Interviewer: The target is a DRBM domain-containing protein from Weeksellaceae: MVADIEQLKQTIQAKGFRVEHYESPMQFNIIVQTKTGDHCFGEIFTGCNVNERIIIKNRACEKLKELIKQN

The starting binder is this nanobody: QVQLQESGGGLVQAGGSLRLSCAASRSLSSAKVTNWYRQPPGMQRELVATISRDGRTYYADSVKGRFTISRDRARNTVYLQMNSLKPEDTGVYYCNALYPSSDPYGYLAYWGQGTQVTVSS

In silico complex, binder last:
């Protein structure tokens, strides 16, 4: 869920990864520095309604959970 | 890997203009987005302007009407034209580009080293 983003960031940081979170009306980005590169979980928000933005953030959270499981 | 290099920063008086450039070692046409961020003294980096692969542009409210992002595909360079500069525009300006990744996680993010912009009153 979107409300879980801060908890996911804390979990990733506790695993030793550096996490950057950039959010604006234009764009949502979470960048995780790993050994294989700086992975960005990001989407453009412009032109998206409220429901589409929620879906976009939930997909980013699911990809972050996958990163946690594999690391 | 991709290298991004910013240039064009400097000292300018309030009301003045600067044009920043970001040259990429790999085609910016294949990037999902190319961004300009800035980091004011003692603050976190903040998104200033975005240009998407299809050429659509987006701006932070604080710079709308004063800053323009553009792309030169022949030179593989993204520009930030900054007009009507204010002291609060002072900071290190970073170019950032997101490229597709073969990994399942998302995109690969690349940053330049930054160029200092100082606006004096």
């Amino acid at each position: 869920m979107v409300a879980d983003i801060e908890q996911l960031k804390q979990t990733i940081q506790a695993k030793g990864f550096r996490v950057e979170h950039y959010e604006s009306p234009m764009q949502f980005n979470i960048i995780v520095q790993t050994k294989t590169g700086d992975h960005c979980f990001g989407e453009i928000f412009t032109g998206c309604n409220v429901n589409e933005r929620i879906i976009i953030k939930n997909r980013a959270c699911e990809k972050l959970k996958e990163l946690i499981k594999q690391n | 890997q991709v290298q991004l290099q910013e240039s064009g920063g400097g000292l300018v008086q309030a009301g003045g203009s600067l044009r920043l450039s970001c040259a990429a070692s790999r085609s910016l046409s294949s990037a999902k987005v190319t961004n300009w961020y800035r980091q004011p003294p003692g603050m976190q980096r903040e998104l200033v302007a975005t240009i998407s692969r299809d050429g659509r542009t987006y701006y932070a409210d604080s710079v709308k009407g004063r800053f323009t992002i553009s792309r030169d595909r022949a030179r593989n360079t993204v520009y930030l034209q900054m007009n009507s500069l204010k002291p609060e525009d002072t900071g290190v300006y970073y170019c950032n580009a997101l490229y597709p990744s073969s990994d399942p996680y998302g995109y690969l993010a690349y940053w330049g080293q930054g160029t200092q912009v100082t606006v004096s009153s």

Designer: All structures and binding effects here come from computation, not measurement.

Interviewer: Numbering sequentially along each chain, the first trial is L108W, in the binder's CDR3. What happens?

Designer: It comes out behind in the prediction. Leu108 rests against the target's His39, but with the larger tryptophan the binder cannot be placed reliably, so its new contacts are unknown. The starting design remains the parent sequence.

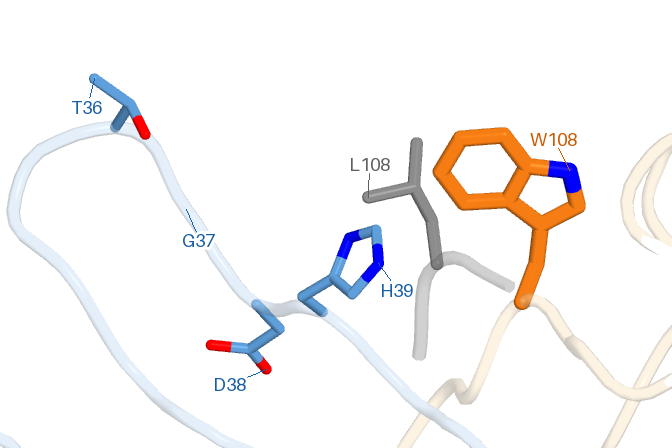
L108W is shown near target Thr36, Gly37, Asp38 and His39, with the old side chain gray, the new one orange and target residues blue. Each close-up shows one of several predicted models, with close polar atoms joined by dashes; a bond that most other predictions lack is treated as absent in the text.

Interviewer: What about Y58N, in CDR2?

Designer: Computed binding goes down. Tyr58 lies against the target's Met26, and the asparagine variant has no dependable pose. In this sequence, the ring may help seat the binder.

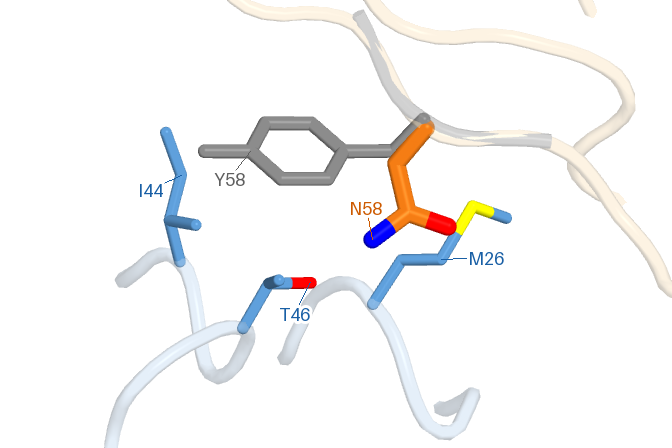
Y58N is laid onto the parent sequence's pose, beside target Met26, Ile44 and Thr46.

Interviewer: And K32T/N35R, both in CDR1?

Designer: The pair underperforms in silico. Lys32 hydrogen-bonds to the backbone of target Gly42, and Asn35 to target Gln27. Shortening one side chain and lengthening the other could disturb both bonds, but the new arrangement is uncertain, and neither edit can be blamed alone.

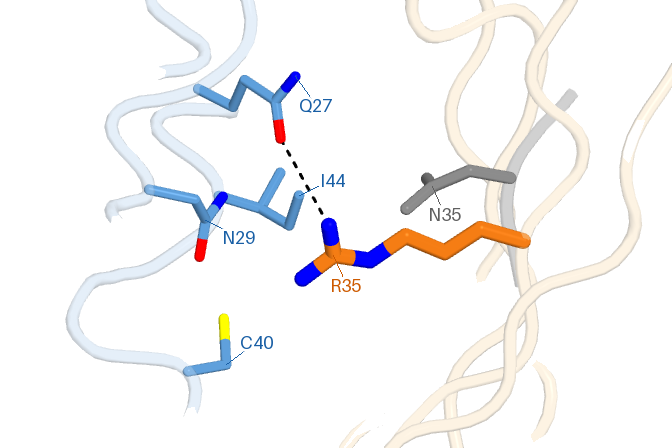
N35R is shown with target Gln27, Asn29, Cys40 and Ile44.

Interviewer: How does K32R do on its own?

Designer: It ranks worse, and the complex is poorly defined. Arginine keeps the positive charge, so charge alone seems insufficient. Lysine's smaller tip may better suit the bond to the target's Gly42 backbone.

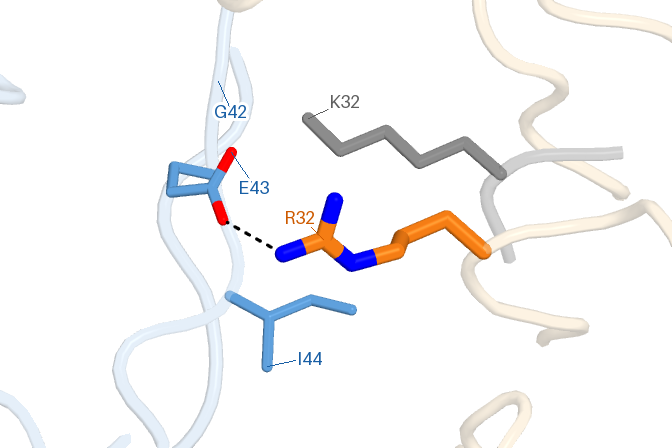
K32R appears beside target Gly42, Glu43 and Ile44.

Interviewer: What does Y107T do in CDR3?

Designer: It is predicted to weaken binding. Tyr107 makes a backbone-to-backbone hydrogen bond with Cys40, on a target strand. Threonine could in principle do the same, yet no clear binding mode emerges, which suggests the side chain matters too.

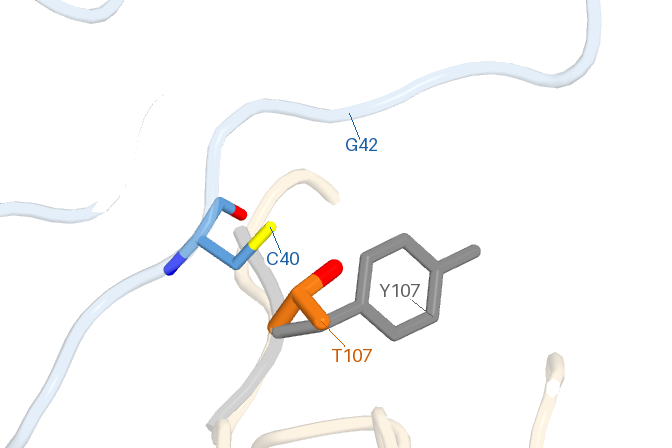
Y107T is overlaid on the parent sequence's pose, near target Cys40 and Gly42.

Interviewer: And the combination K32P/Y58L?

Designer: It comes out behind in the prediction, with no trustworthy placement. Proline cannot donate lysine's hydrogen bond to target Gly42 and restricts the loop, while leucine changes the surface offered to target Met26. Either could be responsible.

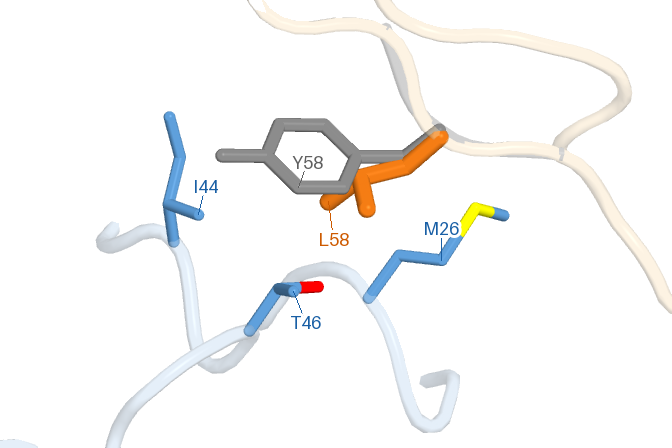
Y58L is laid onto the parent sequence's pose, with target Met26, Ile44 and Thr46.

Interviewer: What comes of K32N/L108Y?

Designer: Computed binding drops. The edits replace the residues touching the target's Gly42 and His39, and the resulting structure is too uncertain to show which matters more.

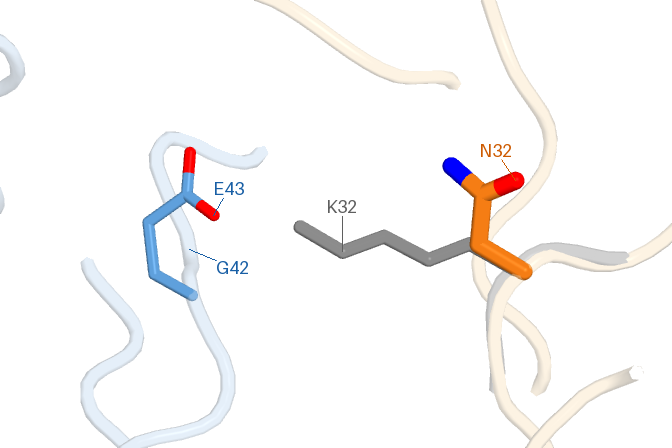
K32N is overlaid on the parent sequence's pose, next to target Gly42 and Glu43.

Interviewer: How about Y107R?

Designer: It underperforms in silico. Without a reliable pose, I cannot say whether the backbone bond to target Cys40 survives. Since both threonine and arginine fall behind, tyrosine may help hold this stretch of CDR3 in shape.

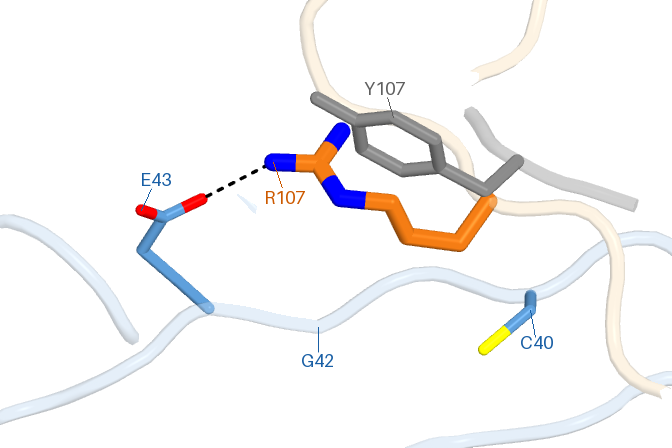
Y107R is shown with target Cys40, Gly42 and Glu43.

Interviewer: What happens with S52Q, in CDR2?

Designer: It comes out ahead in the prediction. Ser52 has no consistent contact, whereas Gln52 hydrogen-bonds to Thr46 in a target loop, plausibly because it reaches farther.

The surroundings shift too. Target Gln27 bonds to the binder's Tyr37 instead of Asn35 and Thr50, binder Thr50 settles against target Ile44, and Tyr58 leaves target Met26. S52Q joins the parent sequence.

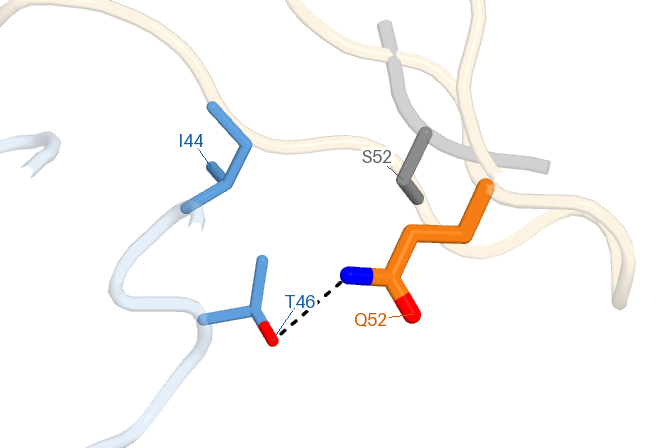
S52Q appears with target Ile44 and Thr46.

Interviewer: What does Y58N do on this background?

Designer: Computed binding goes up. Tyr58 now touches target Thr46, while Asn58 touches both Thr46 and Met26. The binder's Asn35 and Thr50 take back target Gln27 from Tyr37, and Thr50 leaves target Ile44. Framework Arg45 trades its salt bridge with target Glu20 for contact with Tyr22.

This same edit ranks worse with serine at 52, so its value depends on that CDR2 neighbour. Perhaps a smaller side chain fits better once Gln52 is present. The parent sequence becomes S52Q/Y58N.

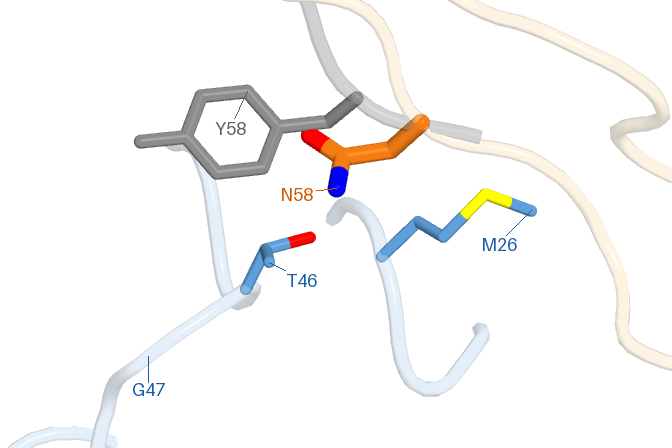
Y58N is shown beside target Met26, Thr46 and Gly47.

Interviewer: How does Y105R fare in CDR3?

Designer: It ranks far worse. Tyr105 only grazes the target's Phe41, Lys63 and Gln70, while arginine meets target Glu66 and hydrogen-bonds to Gln70. Those contacts do not explain so large a fall.

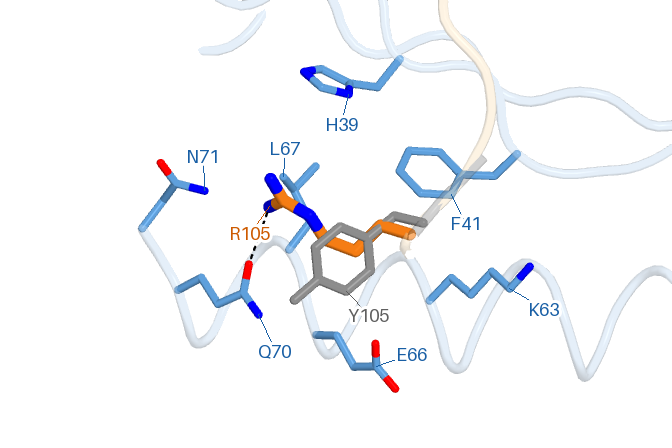
Y105R is shown among target His39, Phe41, Lys63, Glu66, Leu67 and Gln70.

Interviewer: And L108W on the current parent sequence?

Designer: Computed binding is about unchanged. Leu108 touches target Gly37 and His39, and tryptophan extends that to Thr36 and Asp38. The ring seems tolerated here, unlike in the starting design, but covering more surface brings no evident gain. Leucine stays.

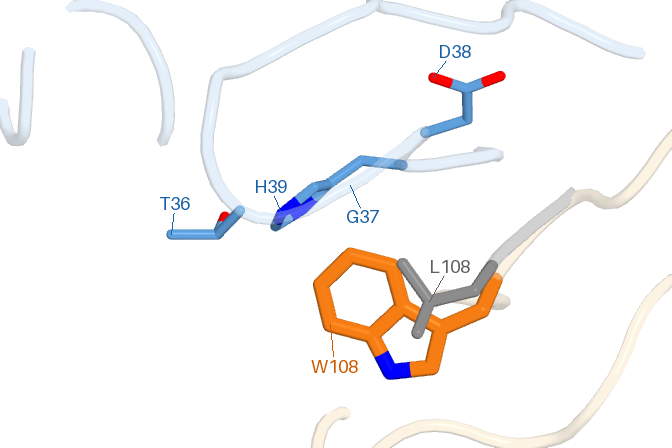
L108W appears alongside target Thr36, Gly37, Asp38 and His39.

Interviewer: What about K32V?

Designer: It is predicted to weaken binding greatly. In this parent sequence, Lys32 forms a salt bridge with target Glu43. Valine, short and uncharged, finds no lasting partner. Elsewhere, binder Tyr37 replaces Asn35 and Thr50 at target Gln27, Arg45 moves from target Tyr22 to Glu20, and Leu47 meets target Ile44.

Taken with K32R, this suggests the position needs lysine's shape as well as its charge.

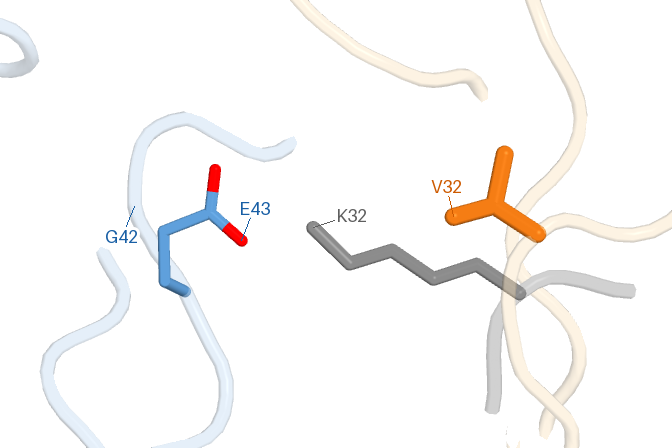
K32V is shown with target Gly42 and Glu43.

Interviewer: What is the result for L108R?

Designer: It underperforms in silico. Arginine keeps leucine's contact with target His39, loses Gly37 and hydrogen-bonds to the backbone of Thr36. The shifts seen elsewhere with K32V recur, including the loss of the bonds from Asn35 and Thr50 to target Gln27. That might offset the new bond, although S52Q ranks better despite losing them too.

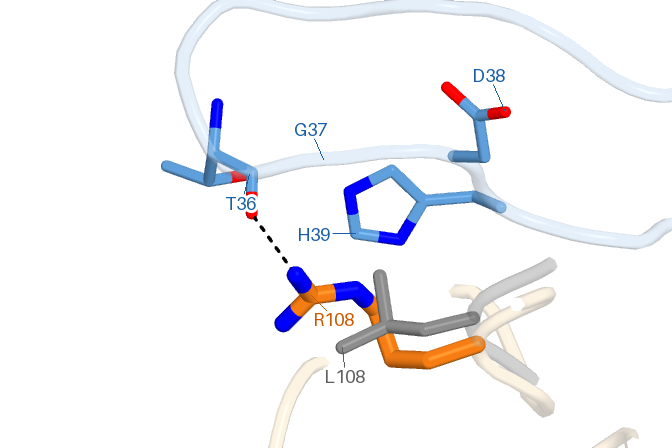
L108R is shown near target Thr36, Gly37, Asp38 and His39.

Interviewer: And N58Q/L98M, in CDR2 and CDR3?

Designer: The pair ranks worse. Gln58 stays against target Met26 and turns the Thr46 contact into a hydrogen bond, while Met98 touches target Cys40 as leucine does. Target Thr46 also picks up a bond from binder Gln52 and contact with Arg56. These apparent gains leave the decline unexplained, and the edits' effects cannot be separated.

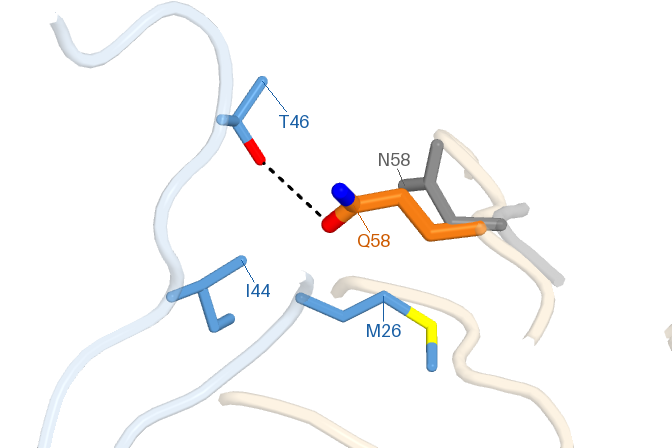
N58Q appears with target Met26, Ile44 and Thr46.

Interviewer: How does G106Y/Y107F do in CDR3?

Designer: It comes out far behind in the prediction. Gly106 only brushes target Cys40, whereas Tyr106 hydrogen-bonds to target His39 and lies against it and Phe41. Phe107 keeps the backbone bond to Cys40.

Binder Lys32 gains contact with target Ile44, Asp103 meets target Lys63, and Tyr105 pairs backbones with target Gly42, while Leu108 leaves target Gly37 and His39. Losing Tyr107's hydroxyl may be costly, but the contacts give no clear cause. Neither edit is carried forward from this trial.

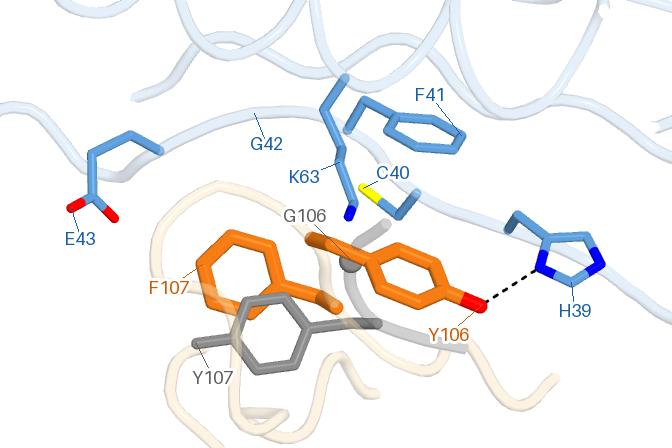
G106Y/Y107F is shown with target His39, Cys40, Phe41, Gly42, Glu43 and Lys63.

Interviewer: How does D103E/G106Y do in the same loop?

Designer: It outperforms the parent sequence in silico. Asp103 hardly reaches target His39, while the longer Glu103 lies against Lys63 on the target's helix and forms a salt bridge with it. Where glycine offers no side chain, Tyr106 hydrogen-bonds to target His39 and nestles against His39, Phe41 and Leu67.

In the framework, Gln44 bonds to the backbone of target His21, and Arg45 gains a salt bridge to target Glu20 and a hydrogen bond to Tyr22. Binder Leu108 again loses its contacts. Charge pairing and aromatic packing plausibly both help, but G106Y also appears in a losing pair, and neither edit is tested alone. Both are kept.

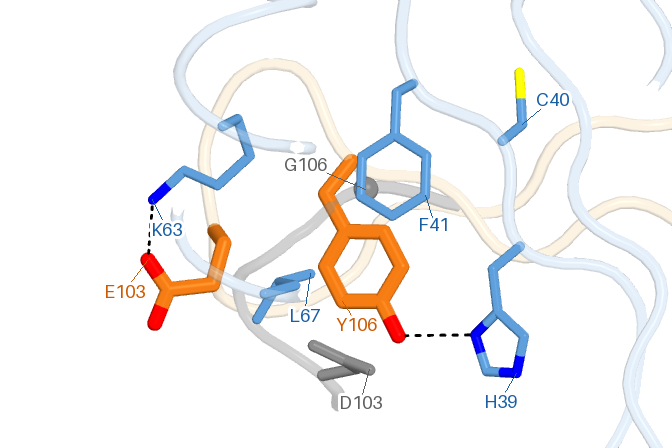
D103E/G106Y is shown with target His39, Cys40, Phe41, Lys63 and Leu67.

Interviewer: Which design is best overall?

Designer: S52Q/Y58N/D103E/G106Y ranks far better than the start and has a confidently predicted interface. Its sequence is: QVQLQESGGGLVQAGGSLRLSCAASRSLSSAKVTNWYRQPPGMQRELVATIQRDGRTNYADSVKGRFTISRDRARNTVYLQMNSLKPEDTGVYYCNALYPSSEPYYYLAYWGQGTQVTVSS

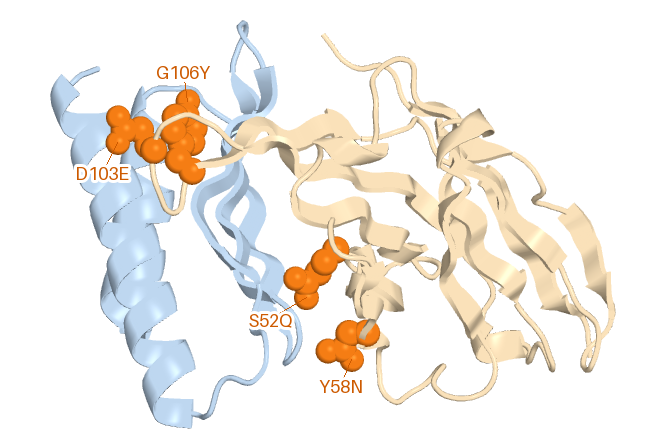
The whole final complex has the target in pale blue and the binder in pale orange, with side chains that differ from the start as orange spheres.

Interviewer: So what does this target want from a binder?

Designer: The predictions favor a CDR3 running along the target's strand, with binder Tyr105, Tyr107 and Ala109 making backbone bonds to target Gly42, Cys40 and Asp38. They favor keeping both tyrosines: in the final model, Tyr105 also reaches target Arg59 and Ala60, and Tyr107 bonds to target Glu43. Glutamate at 103 with tyrosine at 106 suits the target's Lys63 and its His39, Phe41 and Leu67 patch.

Elsewhere, they favor lysine at 32 facing target Glu43, glutamine at 52 reaching target Thr46 and, with that glutamine present, a small amide at 58 beside target Met26. The best design also retains polar Asn35 and Thr50 at target Gln27, aromatic Tyr37 and Trp111 against target Tyr22, and Arg45 opposite target Glu20, though no trial isolates these.

The predictions argue against replacing the binder's Lys32, Tyr105 or Tyr107, and show no benefit from extra bulk or positive charge at 108, even when it adds contacts.